# Side-chain swaps in a minibinder against a phosphopantetheine-binding protein

The target is a phosphopantetheine-binding protein from Paenibacillaceae.

Target sequence: MTIHDKISEIVAMVFRIDPENVKKMSGDELLSTIGMDSINCMEIVVNIEEEFSVTFNDEELLLDNLNTLNKLAQIVEQKTSEHTMS

Starting binder sequence: PEEEAIRRIEELAREIEDLDQETAREKAFRFFRELEEEYGFEELFRENPRIAAAMERIFRIIVRKRRQ

In silico complex, binder last:
């Protein structure tokens, strides 16, 4: 299961919608269109942190950095790459 | 008002530990909506590390209820 697929499932869970509907969204579509605000954004972040064992820093916790699926996936990919050792 | 917000969030954490996940989540969302509206501090969650940490702790408690 890809990072993007897991993030889509988390977003779907938080908003209580079908994961297939989240997967149909363009990765650049604003999550505010399905009701994201500061509060449920934090819920999404915490679920991602628990799923991937990562920690978002204060700079990443800006709504403008978290308002699309692509942005969420990019942060997770970056953090899981940093965790990977050669 | 920052200290009051942190104290209220910490009190919330105690209140939700005994609740089921759905009830705890609903209570937390209502609480945070009221807090943001009452203080006018959308940026308070972002610019205050102690408040952000407390809020994160609330959602961690809620997420753990499902996993545990």
């Amino acid at each position: 299961m890809t990072i993007h697929d897991k993030i889509s499932e988390i977003v779907a869970m938080v908003f209580r919608i079908d994961p297939e509907n989240v997967k149909k969204m363009s990765g650049d579509e604003l999550l505010s269109t399905i009701g994201m605000d500061s509060i449920n954004c934090m819920e999404i972040v915490v679920n991602i942190e628990e799923e991937f064992s990562v920690t978002f820093n204060d700079e990443e916790l800006l709504l403008d950095n978290l308002n699309t699926l692509n942005k969420l996936a990019q942060i997770v990919e970056q953090k899981t790459s940093e965790h990977t050792m050669s | 008002p920052e200290e009051e917000a942190i104290r209220r969030i910490e009190e919330l954490a105690r209140e939700i530990e005994d609740l089921d996940q759905e009830t705890a989540r609903e209570k937390a969302f209502r609480f945070f909506r009221e807090l943001e509206e009452e203080y006018g501090f959308e940026e308070l969650f972002r610019e205050n590390p102690r408040i952000a940490a407390a809020m994160e702790r609330i959602f961690r408690i809620i997420v753990r209820k499902r996993r545990q």

All structures here are predicted, and the binding outcomes are computed from them rather than measured.

1. After the swaps R25E and F32Y, the binder is predicted to hold the target far more loosely than the parent (the best design so far, here the starting one). In the parent, R25 forms a salt bridge with target E43 and a hydrogen bond to the backbone of target V14, while F32, also on helix 2, rests on target I39. The mutant has no reliable pose. Glutamate probably repels E43, although the tyrosine may share the blame.

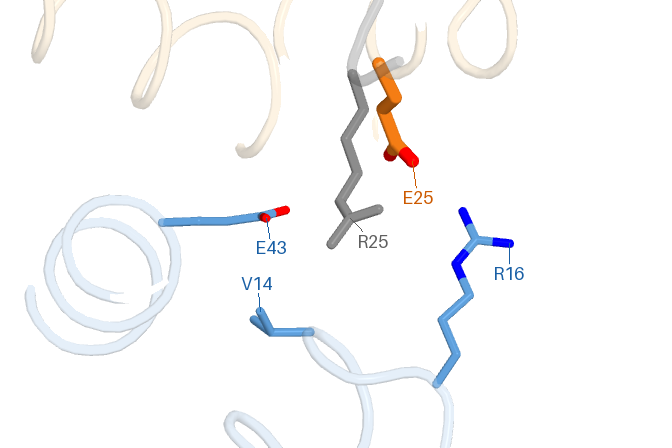
R25E overlaid on the parent's pose near target V14, R16 and E43, with the old side chain gray, the new one orange and target residues blue. The close-ups each come from a single predicted structure, whose polar contacts are dashed; a bond that most other predictions lack is treated as absent in the text.

2. In the modeled complex, the R33L, M55F, F59R, R60Y mutant binds far less favorably than the parent. Parent R33 and M55 touch target I39, F59 on helix 4 covers target I39, M42, E43 and V46, and R60 pairs with target E49 and E50. The mutant cannot be placed with confidence, plausibly because it puts a charge on a largely nonpolar patch while giving up salt bridges.

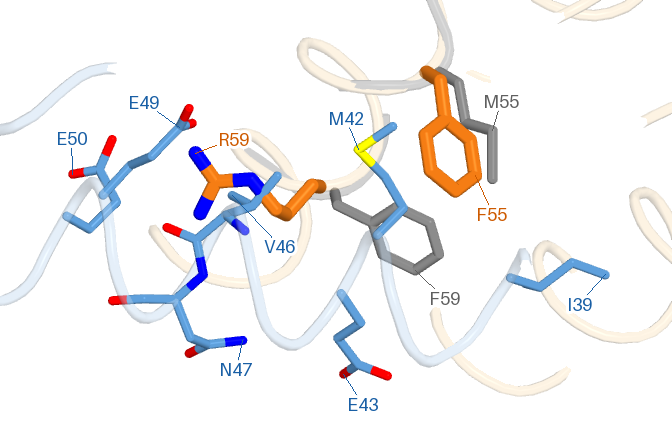
F59R and M55F overlaid on the parent's pose beside target I39, M42, E43 and V46.

3. Modeling suggests that, with R25N, E42Y, R46H and F59H, the binder loses much of its affinity. No dependable pose emerges. Parent E42 and R46 make no lasting contact, so suspicion falls on the other swaps: asparagine cannot balance the charge of target E43, and histidine offers less hydrophobic surface than phenylalanine.

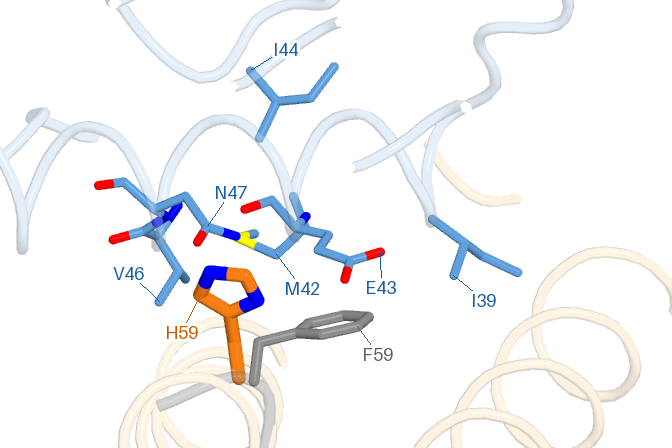
F59H overlaid on the parent's pose among target I39, M42, E43 and V46.

4. After F29M and E56D, the binder is expected to grip the target far more loosely than the parent. The ring of parent F29 lies across target I39, N40 and E43, and E56 sits near the like-charged target E49. Flexible methionine may be a poor substitute for that ring, and aspartate keeps the repulsion, but the mutant's placement is too uncertain to confirm either idea.

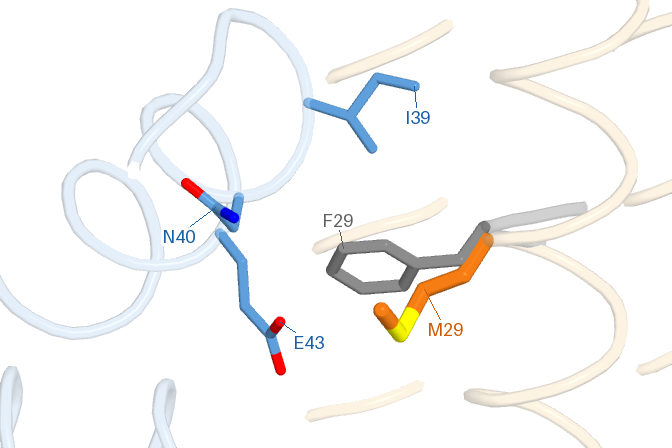
F29M overlaid on the parent's pose against target I39, N40 and E43.

5. In the computed complex, the E22S, R33H mutant binds about as favorably as the parent. Binder position 22 loses its salt bridge to target R16, while H33 keeps the contact with target I39, and binder E36 and F45 now reach target S38. The bridge appears dispensable, or else is offset by these gains. The parent is kept.

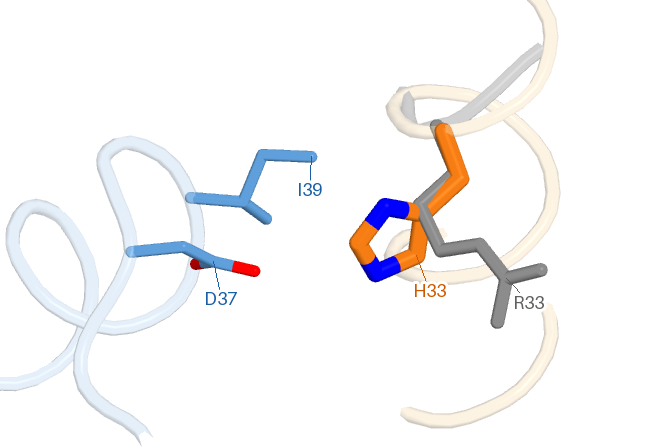
R33H beside target D37 and I39.

6. Modeling indicates that R25W, R46V, F59L and R60I cost the binder a large part of its affinity. Parent R46 has no steady partner, but replacing R25 and R60 removes the salt bridges to target E43, E49 and E50, and leucine is smaller than the central phenylalanine. No clear pose results, suggesting that extra hydrophobicity cannot make up for charge pairing on this acidic face.

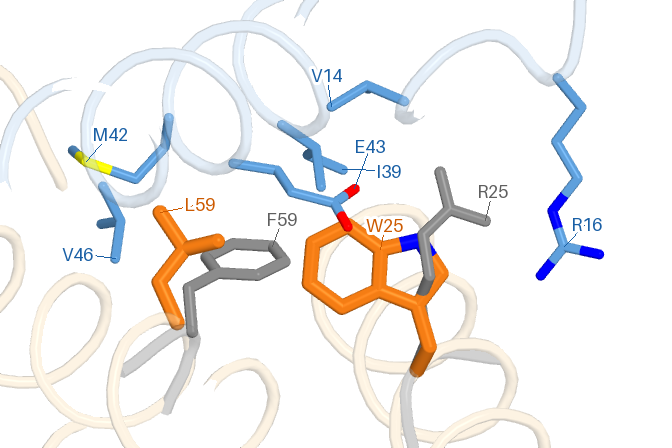
R25W and F59L overlaid on the parent's pose near target V14, R16, M42 and E43.

7. After R25T and V63N, the binder is predicted to hold on more loosely than the parent. Binder T25 no longer reaches the target. On helix 4, N63 exchanges valine's contact with target N47 for target V46 and hydrogen-bonds to target E50, which loses its bridge to binder R60. The new bond and minor gains elsewhere apparently do not repay the lost arginine contacts.

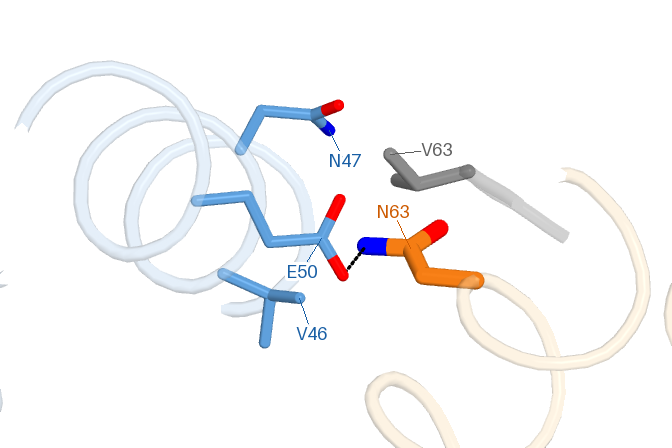
V63N beside target V46, N47 and E50.

8. When modeled with the target, the F29L, F59R mutant binds far less favorably than the parent. Both parent rings lie against target I39 and E43, and without them the binder finds no convincing pose. Arginine could in principle pair with E43, but it probably suits the neighboring target M42 and V46 poorly.

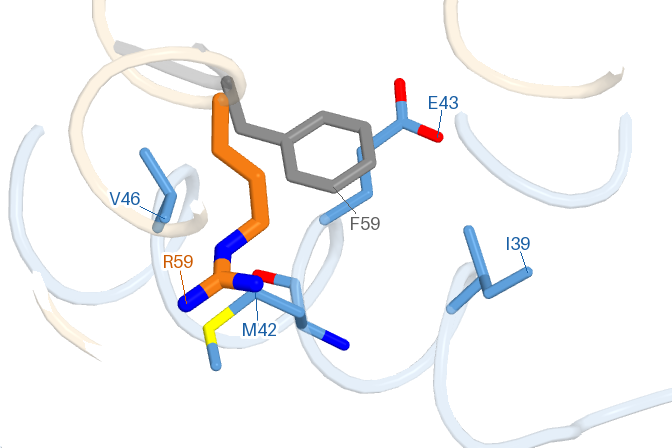
F59R overlaid on the parent's pose facing target I39, M42, E43 and V46.

9. Modeling suggests that, upon R46D and R67Q, the binder gains affinity. On helix 3, where R46 has no stable contact, D46 hydrogen-bonds to the backbone of target L63, and the adjacent binder F45 settles against target S38, C41 and L61. Near the binder's end, Q67 gives up a salt bridge and only grazes target E50. Closer seating of helix 3 is the likelier benefit, though neither swap is tested alone. This mutant becomes the parent.

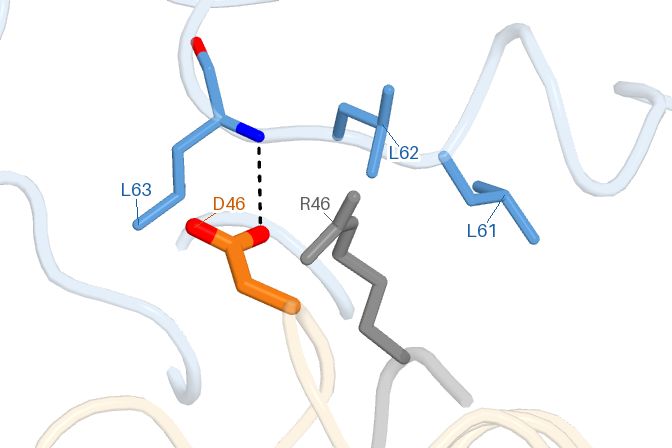
R46D next to target L61, L62 and L63.

10. After E22Q, E56L, F59L and R64Y, the binder's predicted hold is far looser than the new parent's. Binder positions 22 and 64 lose salt bridges to target R16 and E50, respectively. L56 adds a contact with target L61, but L59 keeps only target M42 and V46, letting go of I39 and E43. The pose shifts and binder R25 loses its bond to target V14, so the smaller central side chain may be unsettling the wider interface.

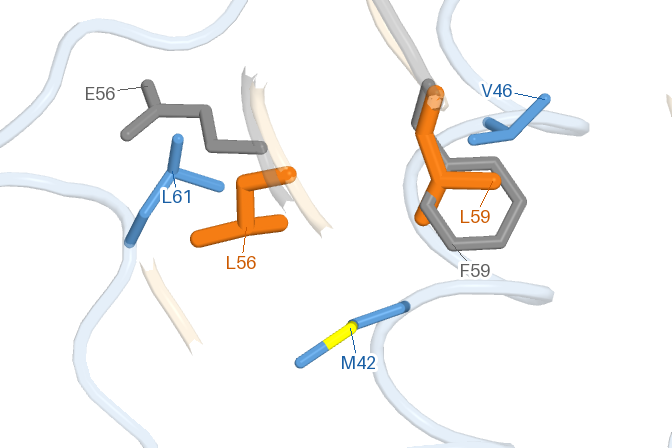
F59L and E56L near target M42, V46 and L61, with the parent laid onto the mutant's pose.

11. In the modeled complex, the F32Y, V63T mutant binds less favorably than the parent. Binder Y32 still meets target I39, but T63 touches only target E50, whereas valine also reaches target V46 and N47. Binder R33 and F45 shed contacts as well. Thinner packing is a reasonable explanation, with either swap a possible cause.

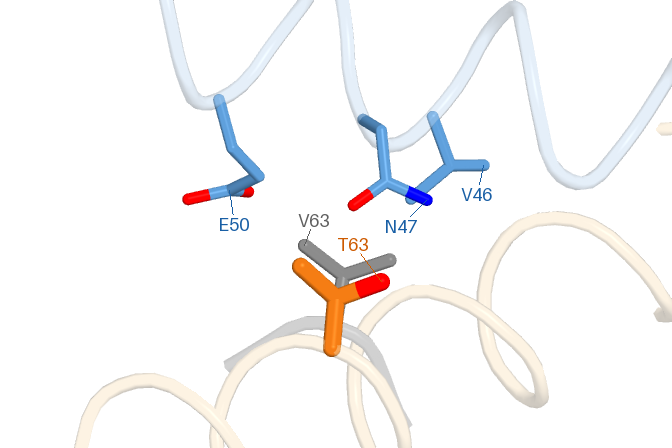
V63T beside target V46, N47 and E50.

12. Modeling suggests that, with E56R and F59W, the binder roughly retains its affinity. R56 turns repulsion from target E49 into a salt bridge and hydrogen-bonds to the backbone of target F56. However, W59 loses target I39, and binder F29 loses target E43. Better charge pairing and poorer ring packing may cancel out, and the parent stays.

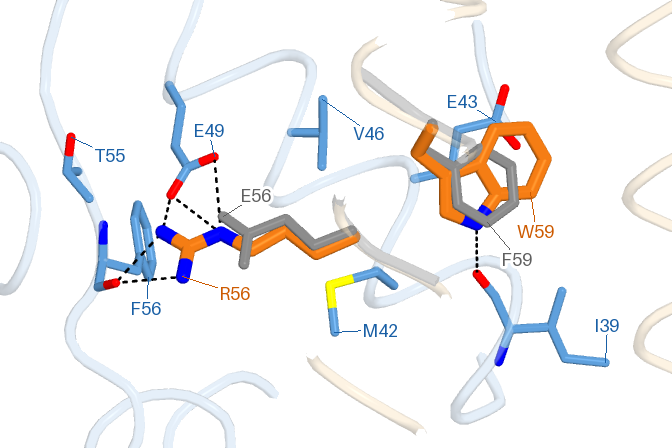
E56R and F59W with target I39, M42, E43, E49 and F56.

13. After R25L and D46N, the binder is expected to hold the target far more loosely than the parent. No trustworthy pose is found. Leucine can reproduce neither the bridge to target E43 nor the hydrogen bond to target V14. Asparagine might still bond to the backbone of target L63, making R25L the stronger suspect.

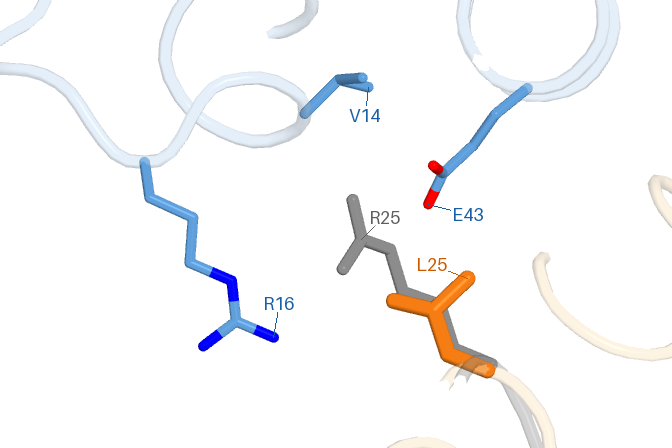
R25L overlaid on the parent's pose near target V14, R16 and E43.

14. In the computed complex, the R33Y, E36W, F59R, R64V mutant binds far less favorably than the parent. The swaps remove the salt bridges from binder R33 to target D37 and from R64 to target E50, add bulk beside target I39, and again put a charge at position 59. The pose is unresolved, as it is for the earlier mutants carrying F59R.

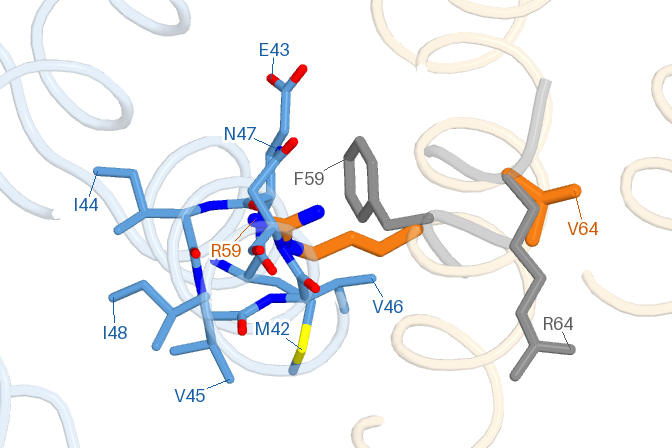
F59R and R64V overlaid on the parent's pose along target M42, E43, V46 and N47.

15. Modeling indicates that F45W and A52V leave the binder's affinity about the same. Like phenylalanine, W45 covers target S38, C41, M42, L61 and L63, though it misses L62. Binder V52 merely brushes target M42 and L61. The extra bulk seems to buy little useful packing, and neither swap is kept.

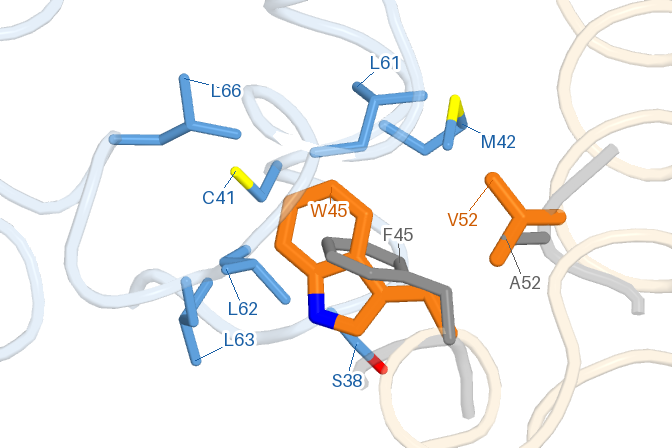
F45W and A52V among target S38, C41, M42, L61 and L63.

16. After F29Y and E56R, the binder is predicted to hold on more tightly than the parent. Y29 preserves the ring's packing on target I39, N40 and E43 and adds a hydrogen bond to E43. R56 again pairs with target E49 and bonds to the backbone of target F56, this time with binder F59 intact. Both swaps complement acidic side chains, so both may contribute. This mutant becomes the parent.

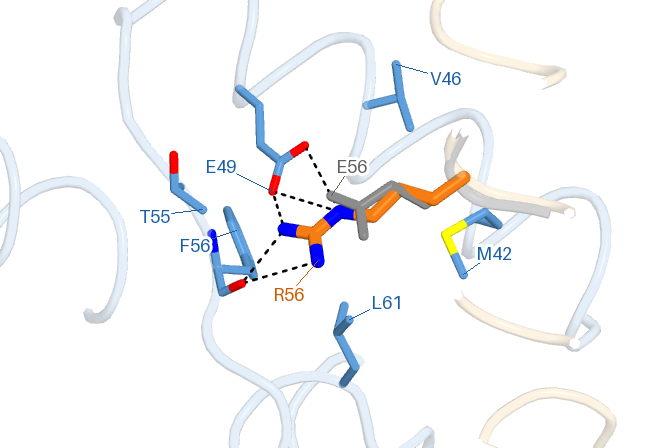
E56R near target M42, E49 and F56.

17. When modeled with the target, the E22Y, R33F, F45W, R60N mutant binds less favorably than the parent. Binder positions 22, 33 and 60 lose their salt bridges to target R16, D37 and E49, respectively. W45 gains a hydrogen bond to the backbone of target L61, but binder D46 loses its bond to target L63, and R64 its bridge to target E50. The accumulated polar losses probably outweigh the gain.

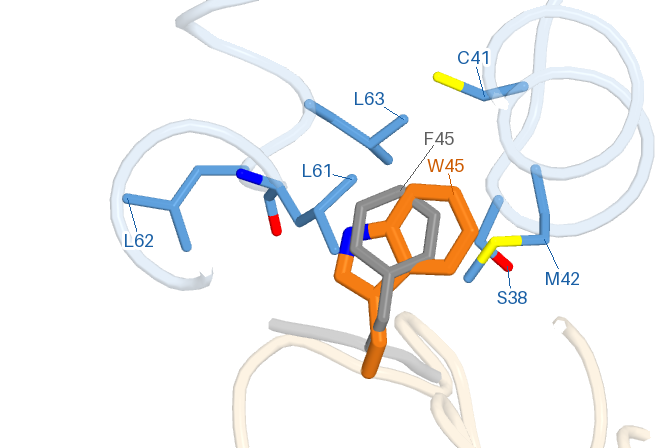
F45W among target S38, C41, M42, L61 and L63.

18. Modeling suggests that, upon D46S, R56Y, R60N and Q67I, the binder loses affinity. S46 no longer engages target L62 or L63. Y56 hydrogen-bonds to target E49, but the salt bridges from both arginines to that glutamate are gone, and N60 only skims target V46. New packing between binder I67 and target E50 seems insufficient compensation.

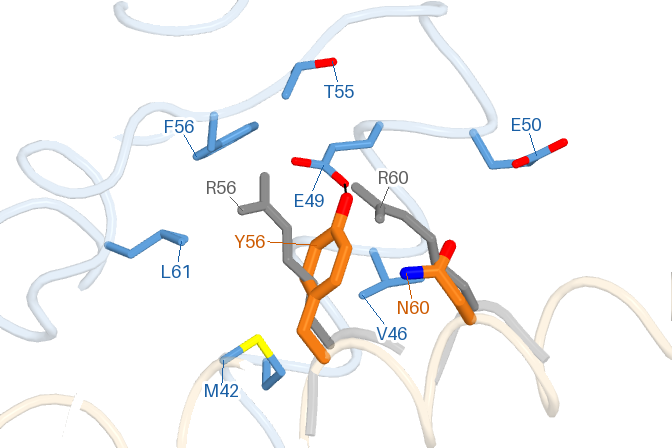
R56Y and R60N facing target M42, V46, E49 and E50.

19. After E22N, F32L, E42D and V63H, the binder is predicted to hold the target more tightly than the parent. The swapped positions do not explain this: N22 and D42 lose their links to target R16 and S38, L32 stays on target I39, and H63 keeps target V46 and E50 but not N47. Elsewhere, binder D46 gains a hydrogen bond to target S38 and P49 meets target D58, while binder R25 and F45 lose some contacts. A subtle reseating may be responsible. All four swaps are kept.

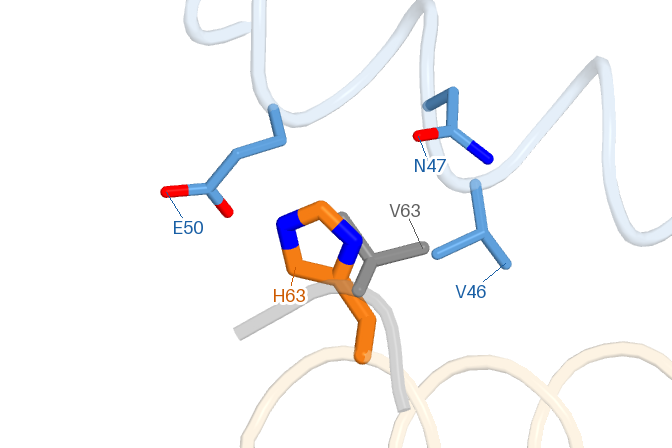
V63H beside target V46, N47 and E50.

The best design overall carries E22N, F29Y, F32L, E42D, R46D, E56R, V63H and R67Q. Its interface is modeled with confidence, and its predicted binding is far stronger than that of the starting design.

Final binder sequence: PEEEAIRRIEELAREIEDLDQNTAREKAYRFLRELEEEYGFDELFDENPRIAAAMRRIFRIIHRKRQQ

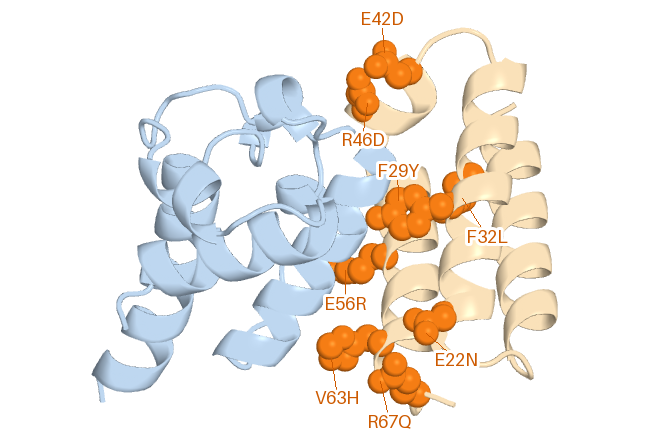
The whole final complex, with the target pale blue, the binder pale orange and the side chains that differ from the start as orange spheres.

The predictions favor a binder that covers the target's nonpolar I39, M42 and V46 and pairs with the acidic residues around them. Binder positions 59 and 29 appear to carry the central packing, best served by phenylalanine at 59 and an aromatic ring at 29, where tyrosine can also bond to target E43. Around this center, the favored design has arginine at 25 for target E43 and at 56 and 60 for target E49, along with aspartate at 46 to engage target S38 and the backbone of target L63. The salt bridges from binder positions 22 and 67 seem expendable, and leucine at 32 and histidine at 63 are accommodated.

The predictions disfavor mutants that replace binder R25 or R60, remove the ring at 29, or put arginine, histidine or leucine at 59. Small polar side chains at 63 and the replacement of D46 also accompany weaker computed binding. Because every mutant combines swaps, these preferences are inferred from recurring patterns, with the most consistent support for keeping R25 and F59.